# Mutating a minibinder against a Streptomyces barstar-domain protein

The target was a barstar (barnase inhibitor) domain-containing protein from Streptomyces.

Target sequence: MTGTTYVVRLDGREMGDTDAVFLQFYDRLKLPDYFGWNWNALFDCLRDLHWLPAEHYVLVIEAADEILPGDPAGQRLLFGTLVRAGRRWSRTRRSDGIDLSRLVIVMTCAAASVPDLRQHLRACWDAEGDG

Starting minibinder: QLPVAVDNFIVINFDPDADRLDADEFPDDDVLYAVRLSQDGDRYKFALITRVDGEIKISLVTARKNADGKFEILSRRLLQ

The predicted pose of the binder on its target:
């Protein structure tokens, strides 16, 4: 496995409820058998990824405006989990400064959904920074 | 870094230094956003977000920054 950069694609259209979200991550990120199928377990896997060795991870989530429809609490849990994991990776940057951006998330969506989705992600981003 | 919105996508980059680059530093007009993955001297690795046939695509590139401040792409792999 040549682990310089690992790119994985997830599909928000297939994330209709919380179990579907976990299954999408389990399948696409090849989560290990000890995955606990809850949000804390997802965070633990996302900040680790030792079974997918790479210097950089690019997580592409397509149709992110279709994730968990009608479930804003679940959306906050997912987005908060993603932000927590990404910030954990940023704190493990190599000391020589050569490797940056260990985890990057790209979300696509309908153009009309961009302002609301961005604002939701900004709220989750700010909440993780209040500690 | 704050989520950055471009057209119909949003980028969340957790390294505060990586958001200082923009697409104008690449000569290709199809580059919408550039994520700096690493830098070693004048050699850079990027994930480029591009529009190809109306669709958003991710490319992995190695580049060098020229004297005019623009990037010269040394290698490129388009990821569907």
């Amino acid at each position: 496995m040549t682990g310089t950069t690992y790119v994985v694609r997830l599909d928000g259209r297939e994330m209709g409820d919380t179990d579907a979200v976990f299954l999408q991550f389990y399948d696409r990120l090849k989560l290990p058998d000890y995955f606990g199928w809850n949000w804390n377990a997802l965070f633990d896997c996302l900040r680790d990824l030792h079974w997918l060795p790479a210097e950089h991870y690019v997580l592409v989530i397509e149709a992110a405006d279709e994730i968990l429809p009608g479930d804003p609490a679940g959306q906050r849990l997912l987005f908060g989990t993603l932000v927590r994991a990404g910030r954990r990776w940023s704190r493990t940057r190599r000391s020589d400064g050569i490797d940056l951006s260990r985890l990057v998330i790209v979300m696509t969506c309908a153009a009309a959904s961009v302002p609301d989705l961005r604002q939701h992600l900004r709220a989750c981003w700010d909440a993780e920074g209040d500690g | 870094q704050l989520p950055v919105a471009v057209d119909n996508f949003i980028v969340i980059n957790f390294d505060p230094d990586a958001d200082r680059l923009d697409a104008d530093e690449f000569p290709d007009d199809d580059v919408l956003y550039a994520v700096r993955l690493s830098q070693d001297g004048d050699r850079y690795k990027f994930a480029l977000i591009t529009r190809v046939d109306g669709e958003i695509k991710i490319s992995l590139v190695t580049a060098r920054k020229n004297a005019d401040g623009k990037f010269e792409i040394l290698s490129r792999r388009l990821l569907q």

Every structure and binding effect described here was predicted by computation, and none was measured.

## Trial 1: serine 38 to glutamine

Binder Ser38, on strand 3, only grazed the target's His56, Ile98 and Asp99. With glutamine there, modelled binding held about steady. The longer side chain lay against target Met1 and Ile98, apparently too peripheral a contact to matter. The starting design remained the baseline.

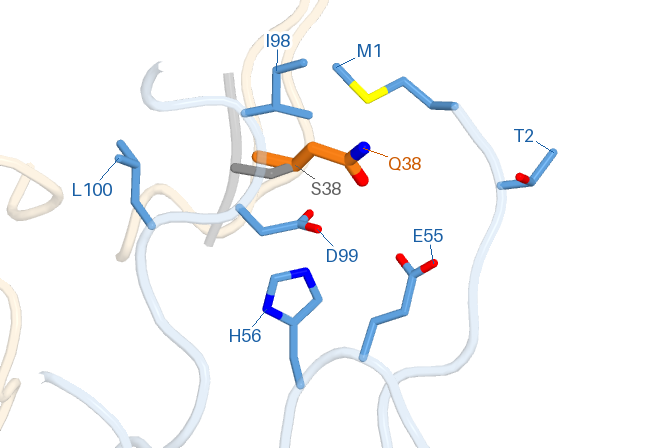
Serine 38 to glutamine near target Met1, His56 and Ile98, with the old side chain gray, the new one orange and target residues blue. Only one of the repeated predictions is pictured each time, with dashes for its possible hydrogen bonds; only those that persist from model to model count as bonds in the text.

## Trial 2: proline 3 to leucine and phenylalanine 9 to threonine

On binder strand 1, Pro3 touched target Leu121 and made a backbone hydrogen bond to Arg118. Binder Phe9, on strand 2, rested on target Thr108. After both mutations, the predicted affinity was higher, and the pair entered the baseline.

Leu3 lay against target Leu121 and Arg122, while Thr9 made only glancing contact, and the backbone bonds from binder Arg36 and Leu37 to target Ser101 and Leu100 were lost. Leucine may fit the target helix better than proline, but neither mutation was tested alone.

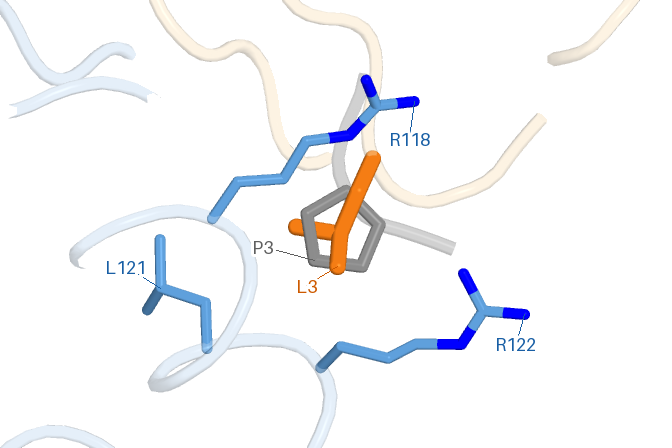
Proline 3 to leucine beside target Arg118, Leu121 and Arg122.

## Trial 3: aspartate 15 to glutamate

Asp15, in the binder loop after strand 2, sat against target Leu100 and Ser101 and hydrogen-bonded to the Ser101 backbone. Lengthening it to glutamate greatly weakened the computed affinity, so aspartate stayed. Glu15 touched the same residues but lost the bond and came close to target Asp99. One extra methylene probably traded a well-placed hydrogen bond for charge repulsion.

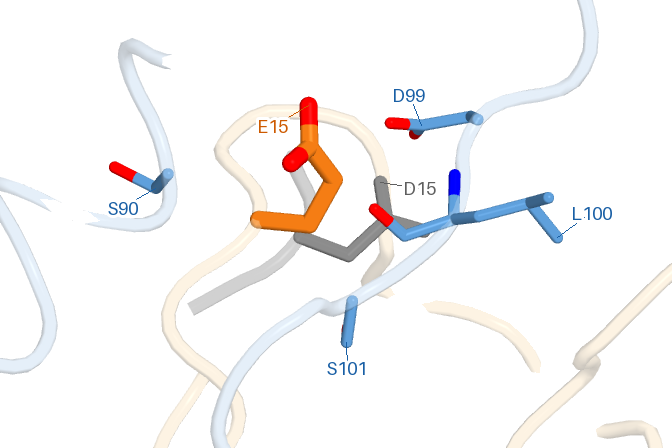
Aspartate 15 to glutamate beside target Asp99, Leu100 and Ser101.

## Trial 4: leucine 37 to phenylalanine and isoleucine 56 to tyrosine

Binder Leu37, on strand 3, met target His56 through packing and a backbone hydrogen bond. Binder Ile56, on strand 5, touched target Thr108 and bonded through its backbone to Arg9. The binding prediction for the pair was a large loss, and neither was kept.

Phe37 contacted target His56 and Ser101 without the hydrogen bond, and Tyr56 found no stable partner. The rings may have been too bulky, though the cost could not be divided between them.

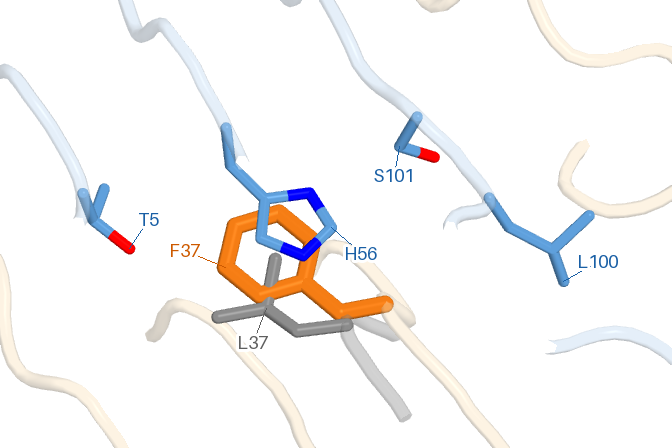
Leucine 37 to phenylalanine near target His56, Leu100 and Ser101.

## Trial 5: isoleucine 56 to arginine

This mutation changed only binder Ile56, the neighbor of target Arg9 and Thr108. Modelled binding dropped, and the baseline stood. Arg56 still reached Thr108 but lost the backbone bond to Arg9, and binder Ile58 and Leu79 came away from target Val7 and Thr5, respectively. A long cation near Arg9 plausibly unsettled this edge, despite some contacts gained elsewhere.

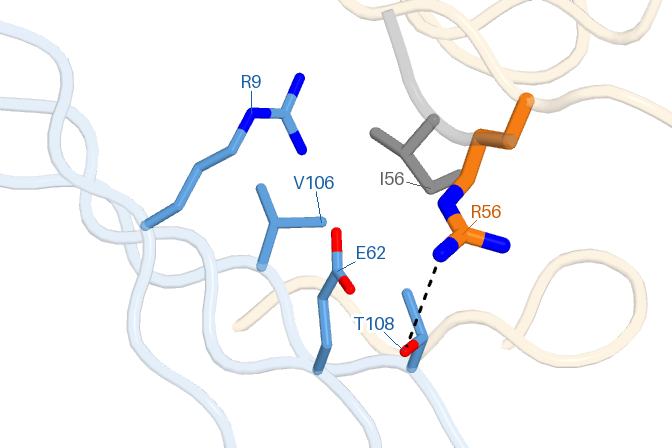
Isoleucine 56 to arginine near target Arg9, Glu62 and Thr108.

## Trial 6: serine 38 to asparagine and glutamine 80 to arginine

In the baseline, binder Ser38 just brushed target Leu100, and the C-terminal Gln80 made a backbone hydrogen bond to target Arg9. After the two mutations, the expected affinity was lower, and both were discarded.

Asn38 stayed marginal, while Arg80 formed a salt bridge with target Glu62. However, binder residues 56 and 80 both lost their bonds to Arg9, and binder Ile49 left target Val106. The salt bridge apparently did not repay those losses.

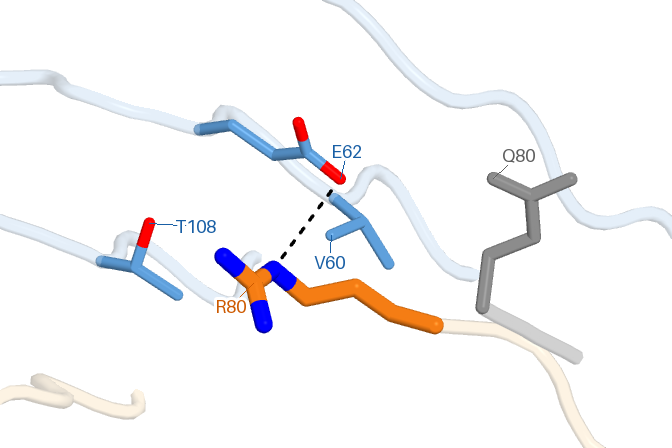
Glutamine 80 to arginine near target Val60 and Glu62, with the old binder laid onto the new pose.

## Trial 7: isoleucine 10 to threonine and aspartate 15 to tyrosine

Binder Ile10, on strand 2, paired its backbone with target Met107 and tucked its side chain against Leu117, Arg118 and Leu121. Binder Asp15 held the target loop at Ser101. Replacing both sharply weakened the predicted affinity, and neither mutation was retained.

The binder took a different pose, with Thr10 lacking steady contact and Tyr15 on target Trp125. Removing a hydrophobic anchor and a polar one together probably undid the original arrangement.

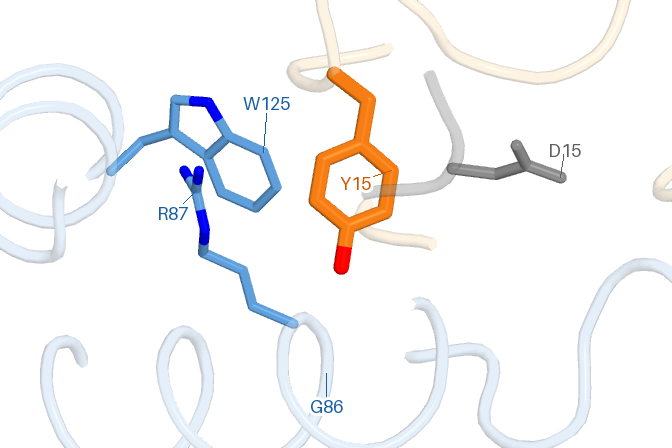
Aspartate 15 to tyrosine near target Gly86, Arg87 and Trp125, with the old binder superposed on the new pose.

## Trial 8: leucine 60 to lysine

Leu60, on binder strand 5, scarcely reached target Thr5. The computed result for lysine was a gain in binding, and it joined the baseline. Lys60 hydrogen-bonded to the backbone of target Gly3. At this rim position, a long polar side chain that could reach the target's main chain was likely more useful than a hydrophobe with little to cover.

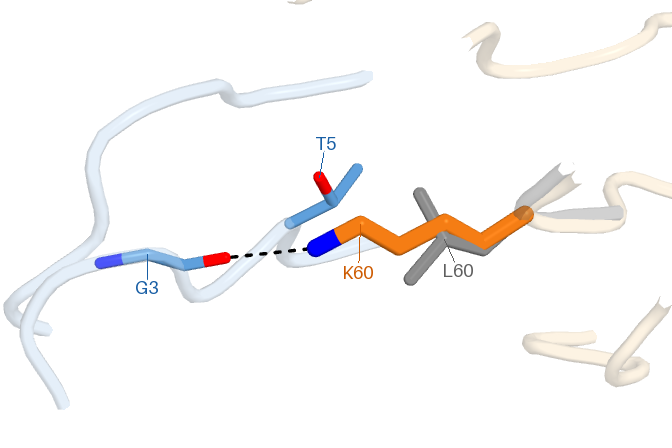
Leucine 60 to lysine beside target Gly3 and Thr5.

## Trial 9: leucine 37 to asparagine

Binder Leu37 still leaned on target His56. With asparagine in its place, modelled binding fell steeply, so leucine stayed. Asn37 made hydrogen bonds to target Thr5 and Arg94, but binder Val35 moved from target Val104 to His56, and Lys60 lost its bond to target Gly3. Leucine's nonpolar packing seemed to position this part of the binder in a way the new hydrogen bonds could not.

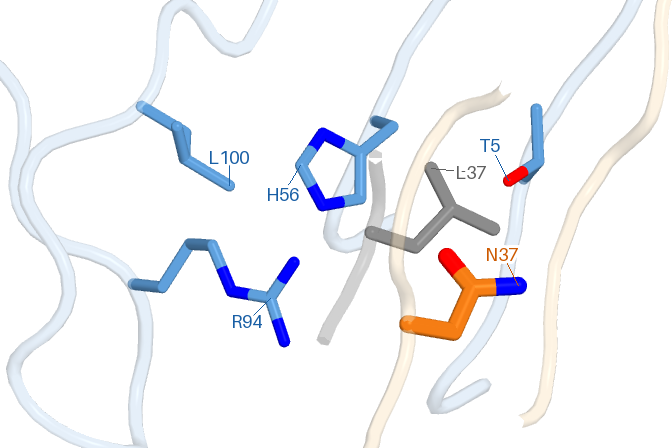
Leucine 37 to asparagine among target Thr5, His56 and Arg94.

## Trial 10: arginine 36 to asparagine and leucine 37 to phenylalanine

On binder strand 3, Arg36 lightly touched target Ser101, next to Leu37 on target His56. After this double mutation, the predicted affinity was far lower, and the baseline was unchanged.

Asn36 took over the His56 contact and added a hydrogen bond, leaving Phe37 without a steady partner. Every design lacking Leu37 had fared badly, which suggested that both its size and its hydrophobicity mattered, although phenylalanine was never tested alone.

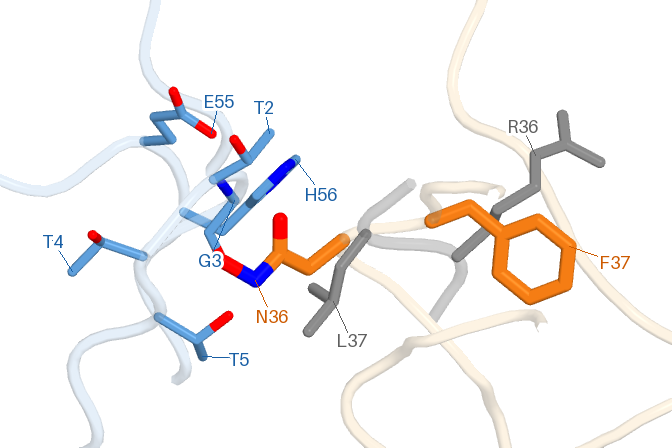
Arginine 36 to asparagine and leucine 37 to phenylalanine near target Thr5 and His56, with the old binder laid onto the new pose.

## Trial 11: isoleucine 10 to valine and glutamine 80 to tyrosine

Binder Ile10 spanned target Leu117, Arg118 and Leu121, while binder Gln80 bonded to target Arg9. The two mutations weakened the computed affinity and were set aside.

Val10 kept the backbone pairing with target Met107 but reached only Leu117 on the helix. Tyr80 covered target Val7, Arg9 and Val60 and hydrogen-bonded to Arg9 and Glu62, while binder Ile58 lost target Val58 and Val60. Either loss of hydrophobic packing could have outweighed the tyrosine's gains.

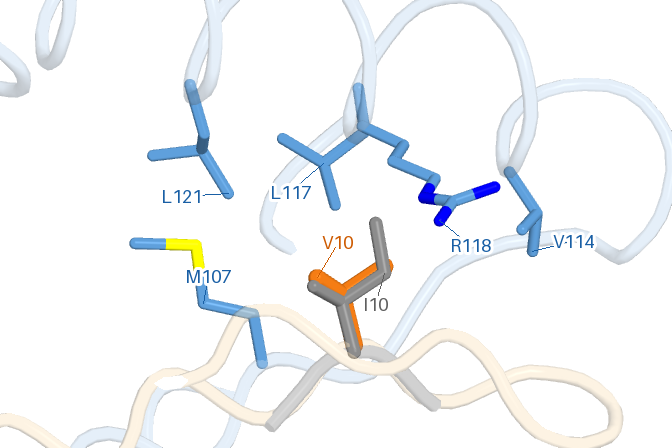
Isoleucine 10 to valine beside target Met107, Leu117, Arg118 and Leu121.

## Trial 12: asparagine 8 to threonine and isoleucine 12 to lysine

Asn8, in the binder loop before strand 2, paired its backbone with target Cys109 and touched Ala111. Binder Ile12, within the strand, paired with target Ile105 and nestled among Ile105, Leu121 and Trp125. The binding prediction was a large loss, and the pair was dropped.

The pose changed, and neither new residue held a contact. Placing a charge in the hydrophobic site of Ile12 was the likelier cause, though it was not isolated.

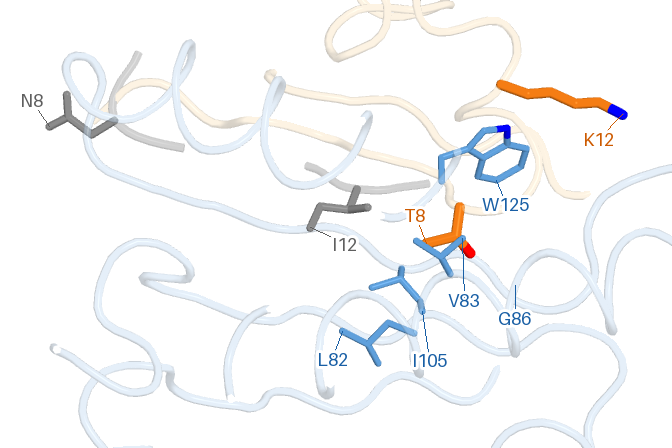
Asparagine 8 to threonine and isoleucine 12 to lysine, with target Ile105 and Trp125 and the old binder superposed on the new pose.

## Trial 13: valine 11 to glutamate

Val11, on binder strand 2, only skimmed target Val104 and Ile105. With glutamate there, modelled binding dropped sharply, and valine was kept. Glu11 pressed against target Val104 and Val106, while binder Ile10 lost target Arg118 and Leu121 and binder Asn13 lost its bond to target Ser101. A carboxylate is costly to bury against valines, and it probably disturbed the strand on both sides.

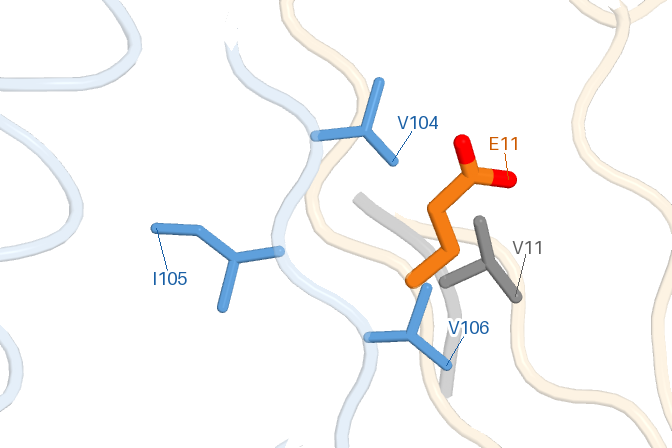
Valine 11 to glutamate against target Val104, Ile105 and Val106.

## Trial 14: isoleucine 10 to threonine

Binder Ile10, which engaged target Met107 and the helix bearing Leu117 and Leu121, was now mutated alone. The expected affinity was lower, and isoleucine remained.

Thr10 made no lasting contact, and the pose shifted. Binder Asn8 released target Cys109, while binder Gln1 paired with the backbone of target Leu103 and Ile105. Threonine and valine both share isoleucine's branching, so the site appeared to need its full nonpolar bulk as well.

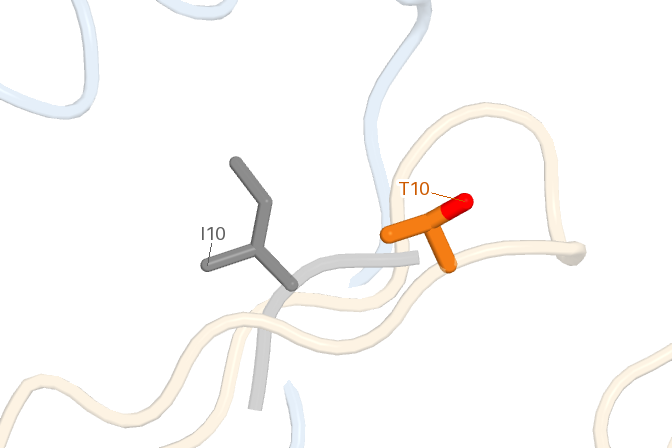
Isoleucine 10 to threonine, with the old binder laid onto the new pose and no target residue near enough to draw.

## Trial 15: asparagine 8 to lysine and isoleucine 56 to valine

Binder Asn8 contacted target Cys109 and Ala111, and binder Ile56 touched target Val60 and Thr108 while bonding to Arg9. Together the mutations improved the predicted affinity, and both entered the baseline.

Lys8 reproduced the asparagine's contacts, and Val56 kept Arg9 and Thr108 but no longer reached Val60. These contacts did not explain the gain, and neither mutation could be credited alone.

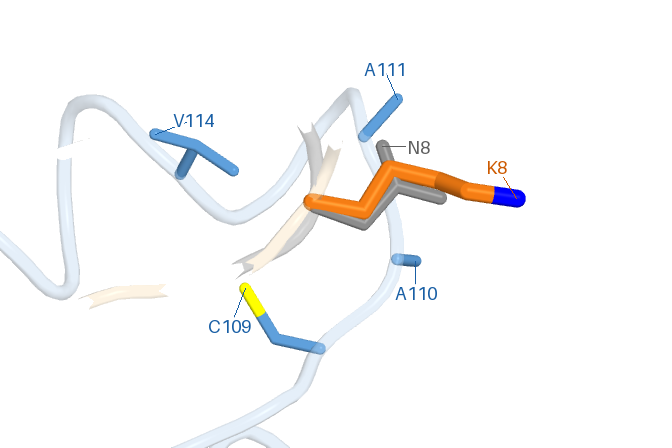
Asparagine 8 to lysine beside target Cys109, Ala111 and Val114.

## Trial 16: phenylalanine 14 to leucine and leucine 79 to arginine

Phe14, in the binder loop after strand 2, occupied a pocket formed by target Val83, Gly86, Arg87, Ile105 and Trp125. Binder Leu79, on strand 6, lay on target Thr5 and Val7. The computed result was a large loss of binding, and both were rejected.

No reliable pose emerged, so new contacts could not be read. An underfilled pocket or a charge beside Val7 might have been responsible.

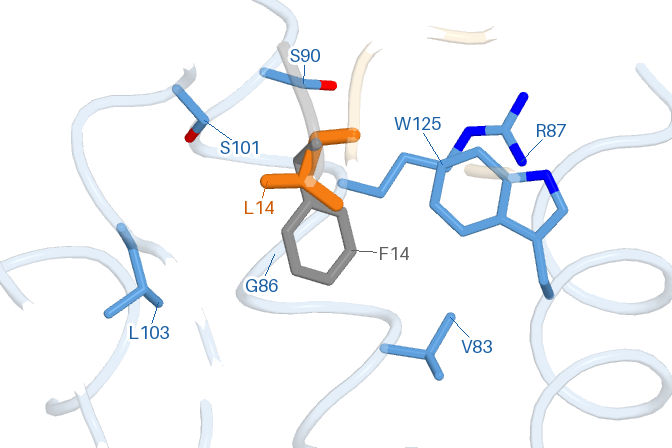
Phenylalanine 14 to leucine with target Val83, Gly86, Arg87 and Trp125.

## Trial 17: alanine 5 to methionine and isoleucine 12 to tyrosine

Ala5, on binder strand 1, grazed target Val114 and Arg118, while binder Ile12 sat among target Ile105, Leu121 and Trp125. With both enlarged, modelled binding fell far below the baseline, which was retained.

The binder docked differently, with Met5 pairing with target Met107 and Tyr12 hardly reaching target Arg118. As with lysine, a longer, more polar residue at position 12 may not have fitted, though methionine could also have favored the new pose.

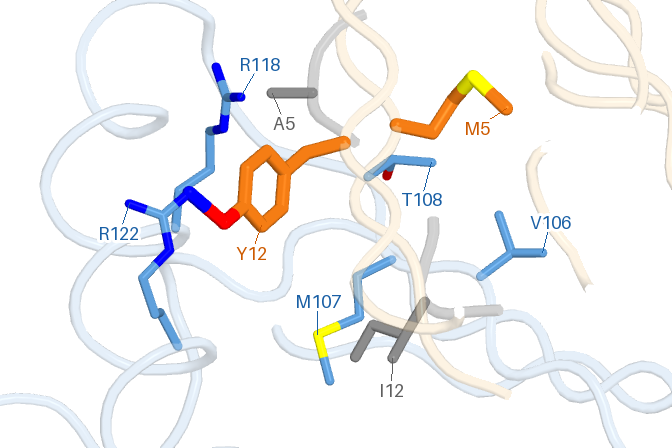
Isoleucine 12 to tyrosine and alanine 5 to methionine near target Met107 and Arg118, with the old binder superposed on the new pose.

## Trial 18: leucine 3 to phenylalanine and phenylalanine 14 to tryptophan

Binder Leu3 touched target Leu121, and binder Phe14 filled its pocket beside target Trp125. After these mutations, the predicted affinity was much lower, and neither was carried forward.

Phe3 added contacts with target Arg118 and Arg122, and Trp14 bonded to the backbone of target Leu103 but lost Arg87. Meanwhile binder Ile10 and Ile12 lost target Leu121 and Trp125, respectively. The larger rings may have wedged the isoleucines away from the helix.

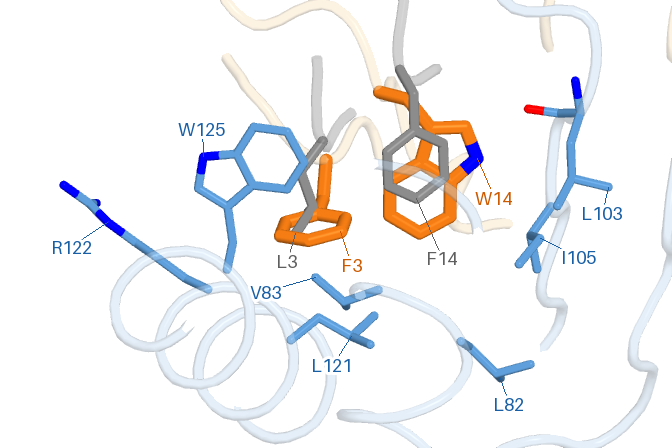
Phenylalanine 14 to tryptophan and leucine 3 to phenylalanine around target Leu103, Leu121 and Trp125.

## Trial 19: aspartate 15 to serine and isoleucine 49 to phenylalanine

Binder Asp15 touched target Leu100 and bonded to both the backbone and side chain of Ser101. Binder Ile49, on strand 4, rested on target Val106. The pair greatly weakened the computed affinity and was not adopted.

Ser15 touched Ser101 without either hydrogen bond. Phe49 spread onto target Val58, which binder Ile58 no longer contacted. Lost bonds, crowding or both could account for the result.

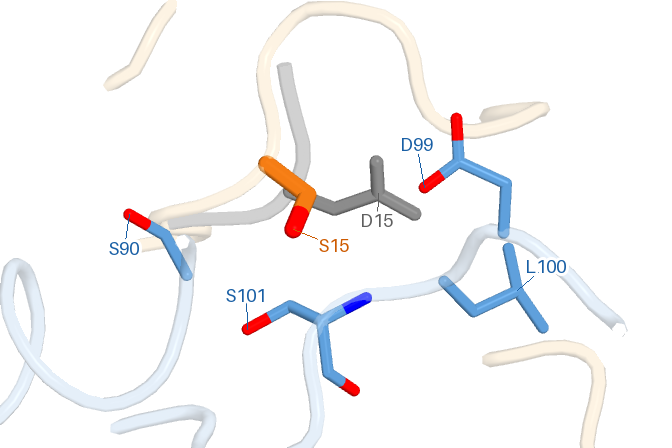
Aspartate 15 to serine beside target Asp99, Leu100 and Ser101.

## The best design

The design from trial 15 was the best overall, with predicted binding far better than at the start and a confidently modelled interface. It carried proline 3 to leucine, asparagine 8 to lysine, phenylalanine 9 to threonine, isoleucine 56 to valine and leucine 60 to lysine.

Final sequence: QLLVAVDKTIVINFDPDADRLDADEFPDDDVLYAVRLSQDGDRYKFALITRVDGEVKISKVTARKNADGKFEILSRRLLQ

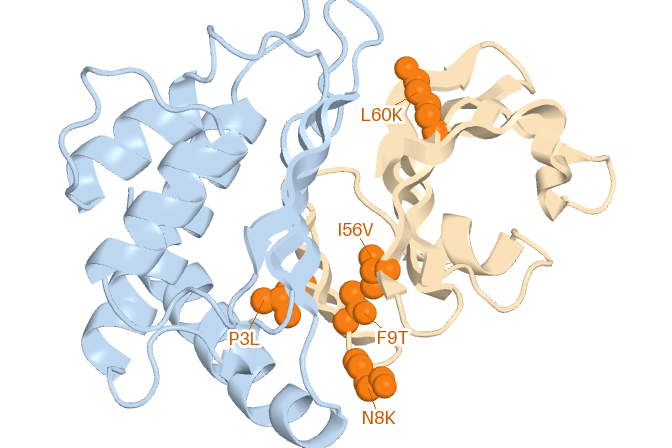
The final complex, with the target pale blue, the binder pale orange and side chains that differ from the start as orange spheres.

## What this target wanted from a binder

The predictions favored a binder that paired the backbone of positions 8, 10 and 12 with target Cys109, Met107 and Ile105. Along that segment they favored isoleucine at 10 and 12 against the helix bearing target Leu121, an uncharged residue such as valine at 11, phenylalanine at 14 in the pocket by target Trp125, and aspartate at 15 to bond with target Ser101. The evidence for positions 12 and 14 came only from double mutations.

Across the target's sheet, the models favored aliphatic side chains, as in binder Leu37, Ile49 and Ile58, with valine or isoleucine at 56. The predicted gains came around the edges: Lys60 reaching the target's backbone, Leu3 together with Thr9, and Lys8 together with Val56.

The predictions argued against charges on hydrophobic surfaces, a longer acid near target Asp99, arginine at binder position 56, and larger rings where packing was already established. New hydrogen bonds or a salt bridge did not compensate when that packing was disturbed.